# Mutating a nanobody against a Marinomonas Hpt domain

A lone phenylalanine lies among the glutamates, lysines and aliphatic side chains of a mostly helical site on the target, an Hpt domain-containing protein from Marinomonas. A nanobody directed at this site was varied one candidate at a time, each made from the running best. Every structure here was computed, and every change in binding is a prediction rather than a measurement.

Target sequence, possibly one domain of the protein: MEEQENLIFDKASFHSRMGHNVQLISIVSKEFVKEASVQLEELKAISETGNRLDISRQAHKLKGSSAEVAGNRMQNVAFSLEQSAKRPESEVSQDTLIEKVVLLEQAFLELKKEIEQNA

Starting nanobody: QVQLVESGGGLVQAGGSLRLSCAASGFTFRRYLMGWYRQAPGKEREFVAAIEDISGDTYYADSVKGRFTISRDNAKNTVYLQMNSLKPEDTAVYYCAVLPLGSSDGPVFRFYWGQGTQVTVSS

Structure prediction before any mutation:
């Protein structure tokens, strides 16, 4: 249970959700990678503005997208960024938010690799 | 906001047929899948069938291939599941679902779910 809560990719959960249908798994996986890549590029651009509300909103989108493919680790990092961006700079610095954006991109790249290897 | 309204559930004898409908509204996704999942008591929700809106490509769980047919009325944004040769193991709550597959006016990659309709197949 705890190990699955931070898995890079909960393959069993995602494949079950897709009915173990090879074609459906492939199309949904590819669309996730495409959409999450766009959302991350947008997040990086938003993070350069320093707009914390927009950072939180974009992190929320990435959290939801990663959850749909059972990307638990990416989901957890996105949640952390979302919550941190809701706090004032006196509590969580802008540098810390940027660091979490980097961590989120790394988590996405790990998830992408796992999805592509297990397709 | 996305709304999915299922209809057509009910009680039917084994070997019988039933047709489910799902009307979708409240979204402007350019490309998406619509389809059906089902959940029997004490089991996890499982995929049944899906159809892509533009290509018309269909996908089926192995357990229903040859017995169920998914189709779509593009003009009404409505999807149908024709269920033939029904078995007691098909008994479940059937849920309509949408999964966006591409970008449109700021899409979010997520599933959308209906409320569910009960299908009961008696032996």
């Amino acid at each position: 249970m705890e190990e699955q809560e931070n898995l890079i990719f909960d393959k069993a959960s995602f494949h079950s959700r897709m009915g173990h249908n090879v074609q459906l798994i492939s199309i949904v996986s590819k669309e996730f990678v495409k959409e999450a890549s766009v959302q991350l590029e947008e997040l990086k651009a938003i993070s350069e503005t320093g707009n914390r509300l927009d950072i939180s909103r974009q992190a929320h989108k990435l959290k939801g997208s990663s959850a749909e493919v059972a990307g638990n680790r990416m989901q957890n990092v996105a949640f952390s960024l979302e919550q941190s961006a809701k706090r004032p700079e006196s509590e969580v610095s802008q540098d810390t938010l940027i660091e979490k954006v980097v961590l989120l991109e790394q988590a996405f790249l790990e998830l992408k690799k796992e999805i592509e290897q297990n397709a | 906001q996305v709304q999915l309204v299922e209809s057509g559930g009910g009680l039917v004898q084994a070997g019988g047929s039933l047709r489910l409908s799902c009307a979708a509204s409240g979204f402007t996704f350019r490309r998406y899948l619509m389809g059906w999942y089902r959940q029997a008591p004490g089991k996890e929700r499982e995929f049944v069938a899906a159809i892509e809106d533009i290509s018309g490509d269909t996908y089926y769980a192995d357990s229903v291939k040859g017995r169920f047919t998914i189709s779509r009325d593009n003009a009404k944004n409505t999807v149908y599941l024709q269920m033939n040769s029904l078995k007691p193991e098909d008994t479940a709550v059937y849920y309509c679902a949408v999964l966006p597959l591409g970008s449109s006016d700021g899409p979010v990659f997520r599933f959308y779910w209906g409320q569910g309709t009960q299908v009961t197949v008696s032996s």

Residues are numbered sequentially along each chain, without an antibody numbering scheme, and all mutations are in the binder. In the starting model, the binder's CDR3 lay across the target's F32 and its neighbours, while framework residues Y37 and F47 met the target around R17 and M18.

## 1. L33D/L101Y/S103T

The first candidate changed L33 in CDR1, which rested against target L24, and two CDR3 residues: L101, which lay against target I27 and E31, and S103, which grazed target E35. It ranked far worse than the starting design. No reliable pose emerged, so the new contacts could not be read. Putting a charged aspartate beside a target leucine was a plausible cost, although the three mutations were not separated.

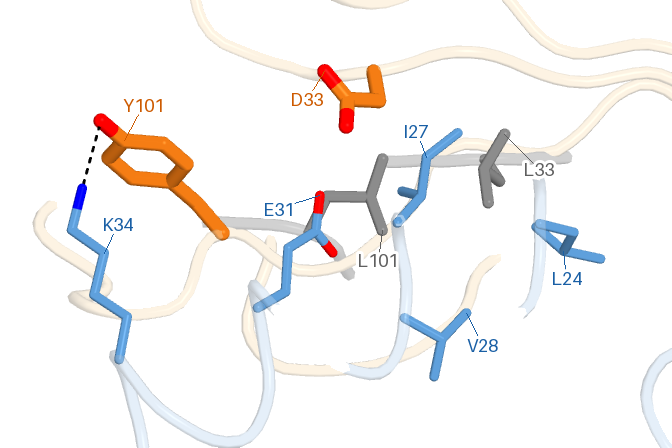
Binder mutations L101Y and L33D near target L24, I27 and E31, with old side chains in gray, new ones in orange and target residues in blue. Here and below, any dashes link polar atoms that lie close in one sampled model; some don't hold up in repeat predictions, and the text doesn't count them.

## 2. G102S

G102 in CDR3, which only brushed target E31 and E35, became serine. The predicted effect was positive, and this candidate became the running best.

The serine made no lasting contact itself. Elsewhere, binder F109 gained contact with target E35, and binder Y37 lost its packing against target R17. Serine allows fewer backbone conformations than glycine, so it may have helped by steadying the loop.

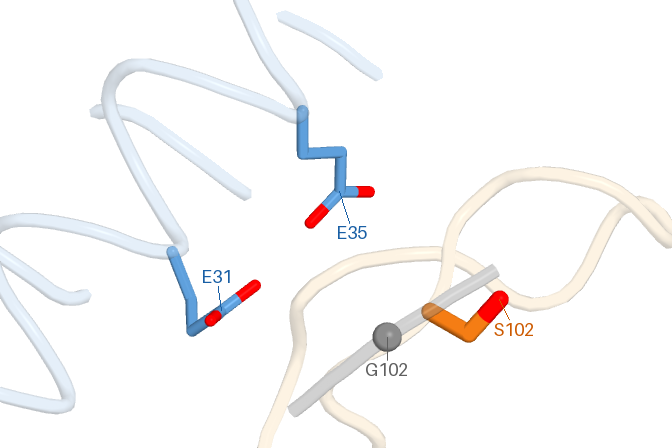
G102S with target E31 and E35.

## 3. D57K/V108L/F109L

Of the residues changed here, D57 in CDR2 had no stable partner, and V108 in CDR3 leaned on target K61. Its neighbour F109 was nestled among target V28, E31, F32, E35, S65, E68 and V69. The combination was expected to be a much weaker binder.

K57 just reached target Q23, while L108 met target E35 and S65 and made a backbone hydrogen bond to the latter. L109 retained only target F32 and E68, and binder Y59, L99 and R110 also lost contacts. Leucine probably could not fill the space left by the ring, though the other mutations may have contributed.

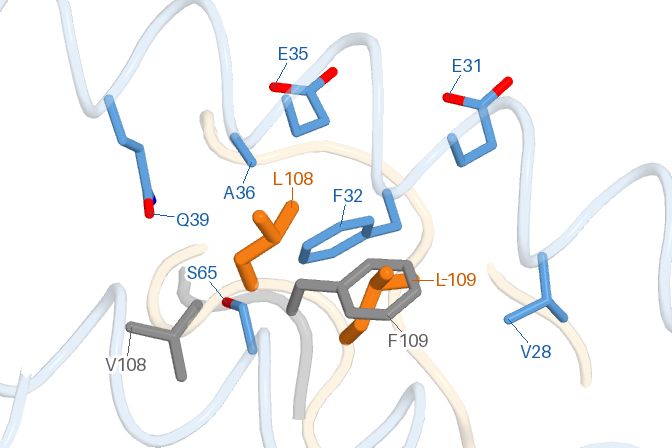
F109L and V108L among target residues including V28, E31, F32, E35 and S65.

## 4. V108P

Binder V108, still against target K61, was replaced by proline. The mutation was predicted to be harmless but brought no clear gain, so candidate 2 remained the running best. P108 gave up the lysine contact and only skimmed target E35. This suggested that the valine's contact mattered little and that the loop could accept a more constrained backbone here.

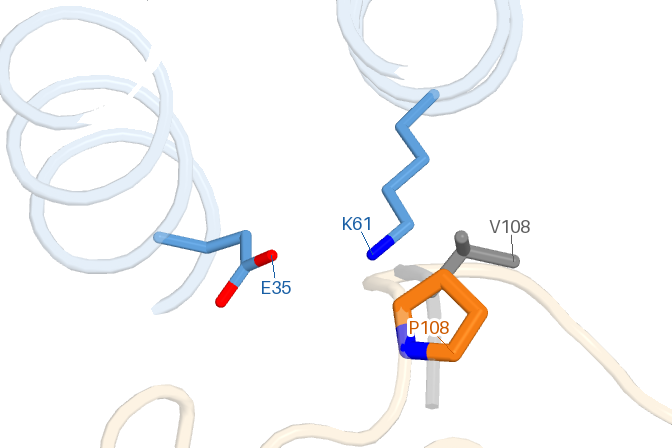
V108P with target E35 and K61.

## 5. F111I

F111 in CDR3 lay against target M18 and E68 and formed a backbone hydrogen bond to that glutamate. With isoleucine in its place, the candidate was a poorer predicted binder.

I111 made only glancing contact with target R17 and E68, and the hydrogen bond was gone. Binder Y59 also parted from target L24, and binder V108 from target K61. Isoleucine is shorter than phenylalanine and branches next to the backbone, which may have altered how the loop sat.

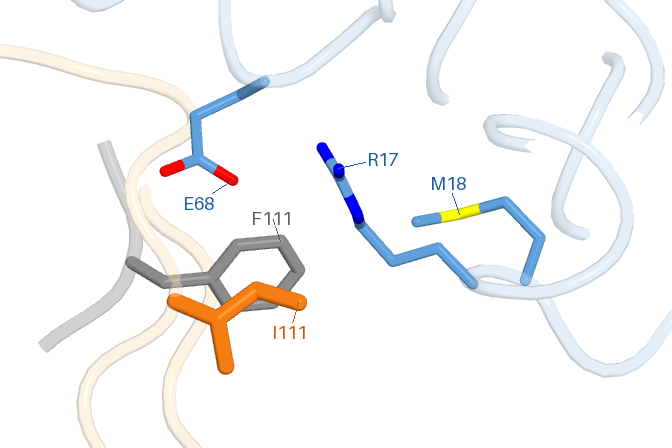
F111I with target R17, M18 and E68.

## 6. F109R

Arginine replaced binder F109, whose ring contacted the target's nonpolar V28, F32 and V69 as well as its E31, E35, S65 and E68. The predicted effect was strongly negative, and the binder could not be placed with confidence.

Nearby glutamates can make a positive charge look attractive, but their methylene groups also provide surface for a ring to rest on. The likely reading was that this spot favored nonpolar bulk over a flexible, charged side chain that is costly to remove from water.

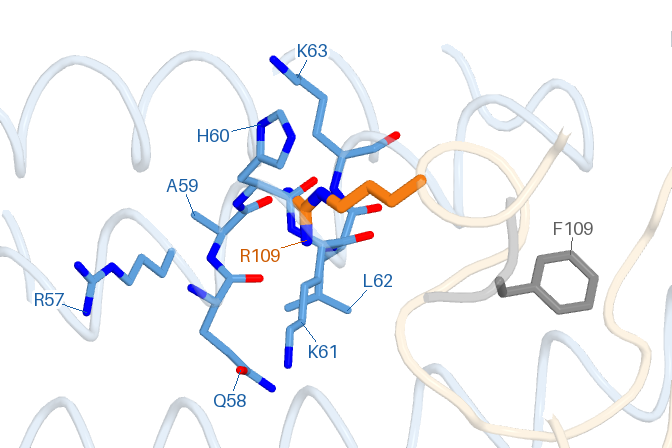
F109R laid onto the earlier design's pose, with target residues R57 through K63.

## 7. S103N

Binder S103, in marginal contact with target E35 and V38, became asparagine. The candidate ranked about level with the running best and was not kept. N103 still just reached target E35, while binder S102 gained a backbone hydrogen bond to target E31 and contact with target K34. One small polar residue apparently served as well as another at this edge, and the added contacts brought no evident benefit.

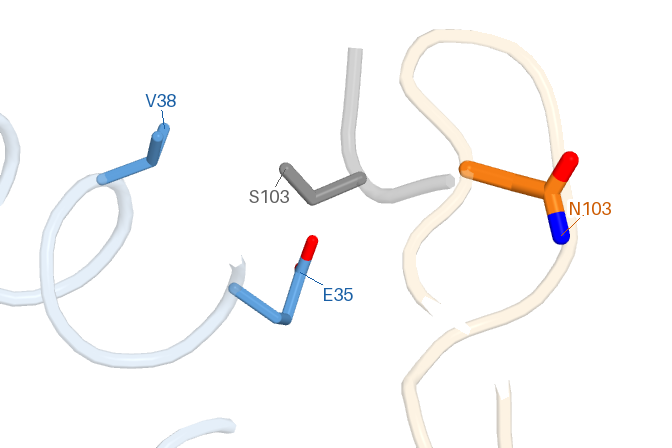
S103N with target E35 and V38.

## 8. S103K/F109R/F111L

This candidate changed binder S103 at the fringe near target E35 and V38, F109 beside target F32, and F111 against target M18 and E68. Together, the mutations were predicted to be very harmful. There was no trustworthy pose to inspect. F109R alone had produced a similar outcome and could account for this one, leaving the effects of the lysine and leucine unknown.

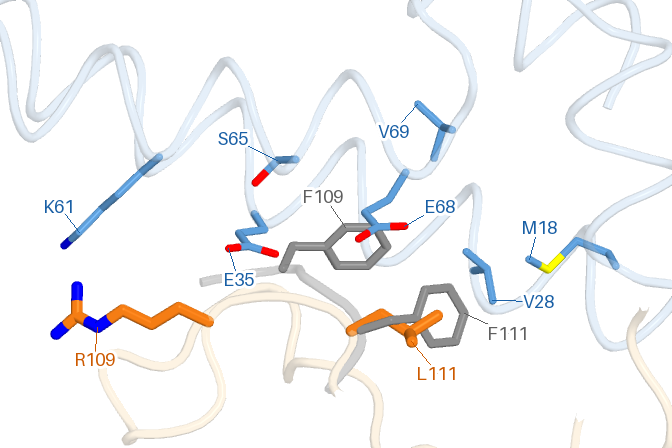
F109R and F111L laid onto the earlier design's pose, with target residues including M18, V28, E35 and E68.

## 9. F111W

Tryptophan, a larger aromatic, replaced binder F111 where it met target M18 and E68. The predicted effect was roughly neutral, and the running best stayed as it was.

W111 kept the backbone hydrogen bond to target E68 but not the phenylalanine's packing, and binder F109 lost contact with target V69. Set beside F111I, this suggested that an aromatic residue could support the loop even without lying against the methionine.

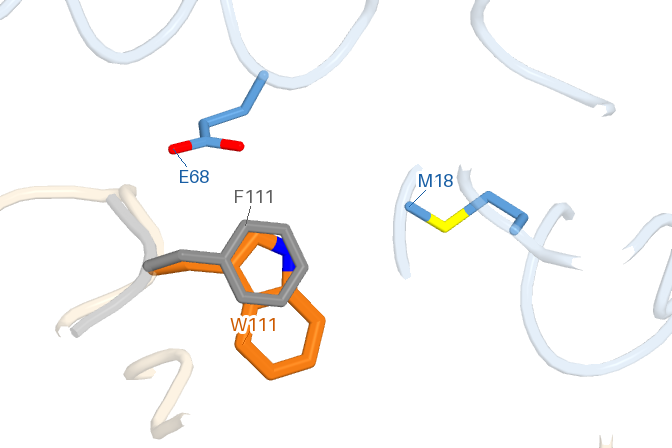
F111W with target M18 and E68.

## 10. S103Y

Binder S103, still only brushing target E35 and V38, was changed to tyrosine. This was a better predicted binder and became the running best, now carrying G102S/S103Y.

Y103 found no stable partner, but the contacts around it shifted. Binder S102 gained a hydrogen bond to target E35, binder P100 met target E68, and binder L99 moved from target V28 to M18. Binder Y60 lost a backbone hydrogen bond to target N21, and binder V108 left target K61. Any benefit was probably indirect, through the arrangement of CDR3.

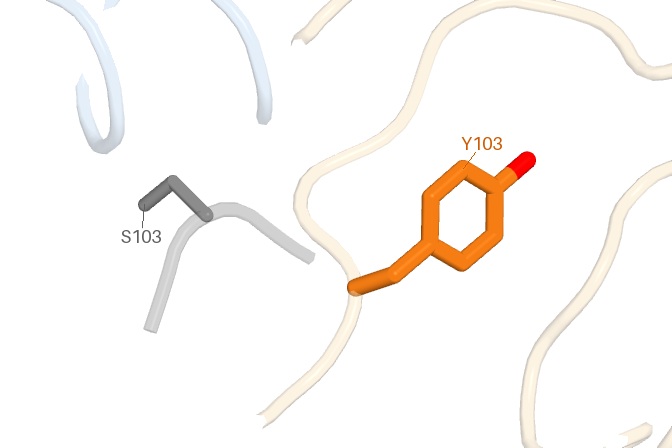
S103Y with the old binder laid onto the new pose and no target residue close enough to draw.

## 11. I54G/Y103S/V108P

Here I54 in CDR2 became glycine, Y103 returned to serine, and V108 became proline. None of the outgoing residues was in steady contact with the target. The candidate ranked better and took over as the running best, carrying I54G/G102S/V108P.

G54 and P108 had no lasting contacts, and S103 grazed target E35. Binder S102 settled against target K34 and E35, binder L33 moved from target L24 to I27, and the recently gained contacts of binder L99 and P100 disappeared. These shifts did not clearly explain the gain. The sequence differed from candidate 4 only by I54G, which pointed indirectly to a benefit from glycine in this background.

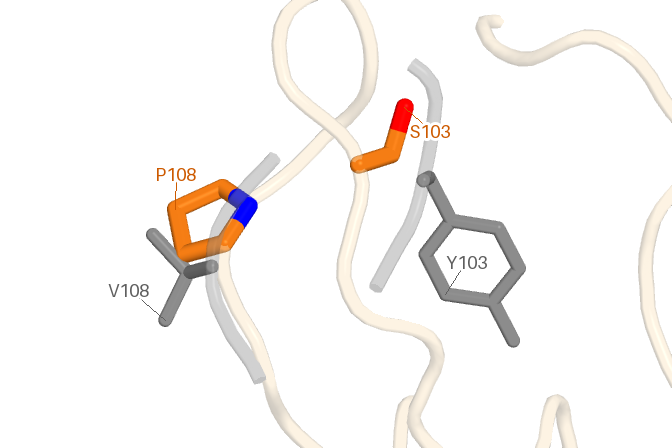
Y103S and V108P, with no target residue near enough to be shown.

## 12. F111V

Binder F111, which now lay against target R17 as well as M18 and E68, was shortened to valine. The result was expected to be a weaker binder.

V111 kept its packing and backbone hydrogen bond with target E68 but lost target R17 and M18, while binder L33 regained target L24. The hydrogen bond alone therefore seemed insufficient. With valine and isoleucine both unfavorable and tryptophan tolerated, the position appeared to prefer an aromatic side chain to a smaller, beta-branched one.

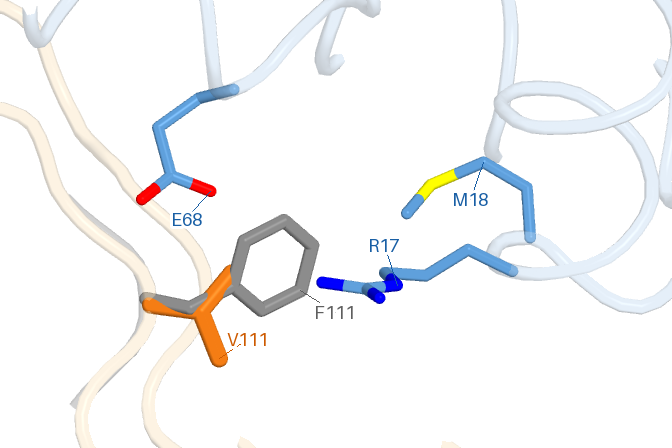
F111V with target R17, M18 and E68.

## 13. Y59D

Y59 in CDR2, which spread across target N21, Q23 and L24, became aspartate. The mutation was predicted to be highly harmful.

D59 formed a hydrogen bond to target N21, but the ring's packing vanished. Binder F47, E52 and R110 lost their contacts with target M18, I27 and G64, respectively, although binder L33 picked up target L24. A new hydrogen bond probably could not repay the loss of a broad aromatic surface.

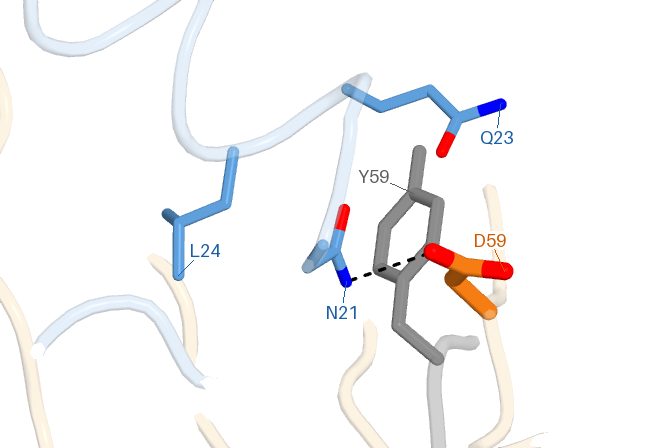
Y59D with target N21, Q23 and L24.

## 14. Y59F/L99M/F109G

This candidate removed the hydroxyl from binder Y59, next to target N21, Q23 and L24, and put methionine at binder L99, which skimmed target L24 and V28. It also stripped away the side chain of binder F109, then among target E31, F32, E35, S65 and E68. It was a far poorer predicted binder.

The pose shifted. G109 scarcely reached target E68, M99 had no steady partner, and F59 met target Q23 and I27. Binder R31 regained the starting design's salt bridge to target E31 and binder F47 reached target N21, but binder L33, A50 and E52 lost contacts. The missing ring at position 109 was the likeliest cause, though it was not isolated.

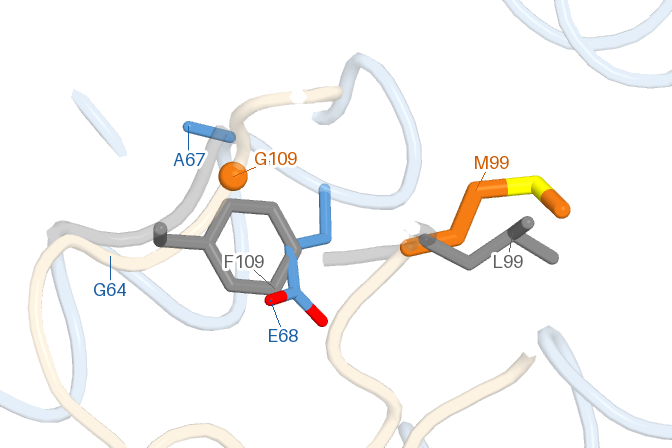
F109G and L99M with target G64, A67 and E68, the old binder laid onto the new pose.

## 15. L33P

Proline replaced L33 in CDR1, which now rested against target I27. The candidate ranked far worse and was set aside.

P33 had no persistent contact with the target. Binder Y59, S102 and R110 let go of target L24, K34 and G64, respectively, while binder F109 regained target V69. Proline removed a nonpolar contact and, lacking a backbone NH, may also have disturbed the nanobody's local structure.

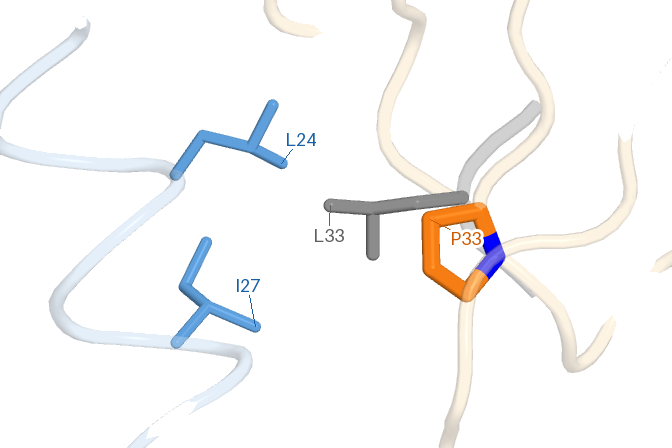
L33P with target L24 and I27.

## The resulting design and what the target favors

Candidate 11 was the best overall, differing from the start by I54G/G102S/V108P. It ranked far better than the starting nanobody, and its interface was predicted with confidence.

Final nanobody: QVQLVESGGGLVQAGGSLRLSCAASGFTFRRYLMGWYRQAPGKEREFVAAIEDGSGDTYYADSVKGRFTISRDNAKNTVYLQMNSLKPEDTAVYYCAVLPLSSSDGPPFRFYWGQGTQVTVSS

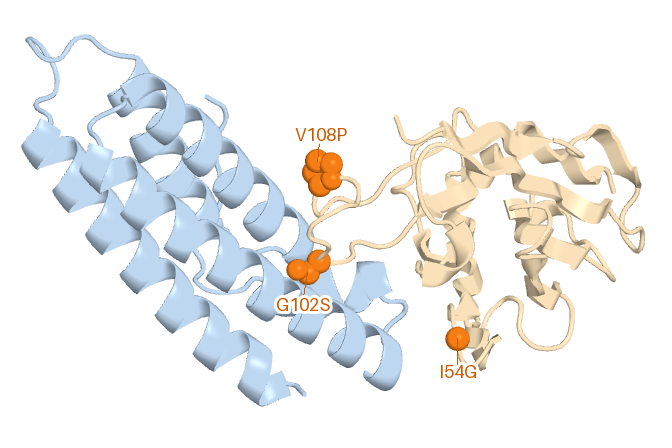
The whole final complex, with the target in pale blue, the binder in pale orange and side chains that differ from the start as orange spheres.

The predictions favored aromatic side chains at three binder positions. Phenylalanine at 109 suited the surface around target F32 and its neighbouring glutamates. Position 111 took phenylalanine or tryptophan, with a backbone hydrogen bond to target E68, and tyrosine at 59 covered target N21, Q23 and L24. Leucine at binder position 33, beside target I27, was also worth keeping. Framework Y37 and F47 contributed contacts but were never varied.

The predicted gains came from positions with little initial contact. Serine was favored at binder position 102, where it eventually formed hydrogen bonds with target E31 and E35, as was glycine at 54 in combination with proline at 108. The predictions argued against arginine at 109, aspartate at 59, beta-branched residues at 111 and proline at 33, and less directly against shrinking residue 109. They favored preserving the aromatic and nonpolar contacts while adjusting the loops around them.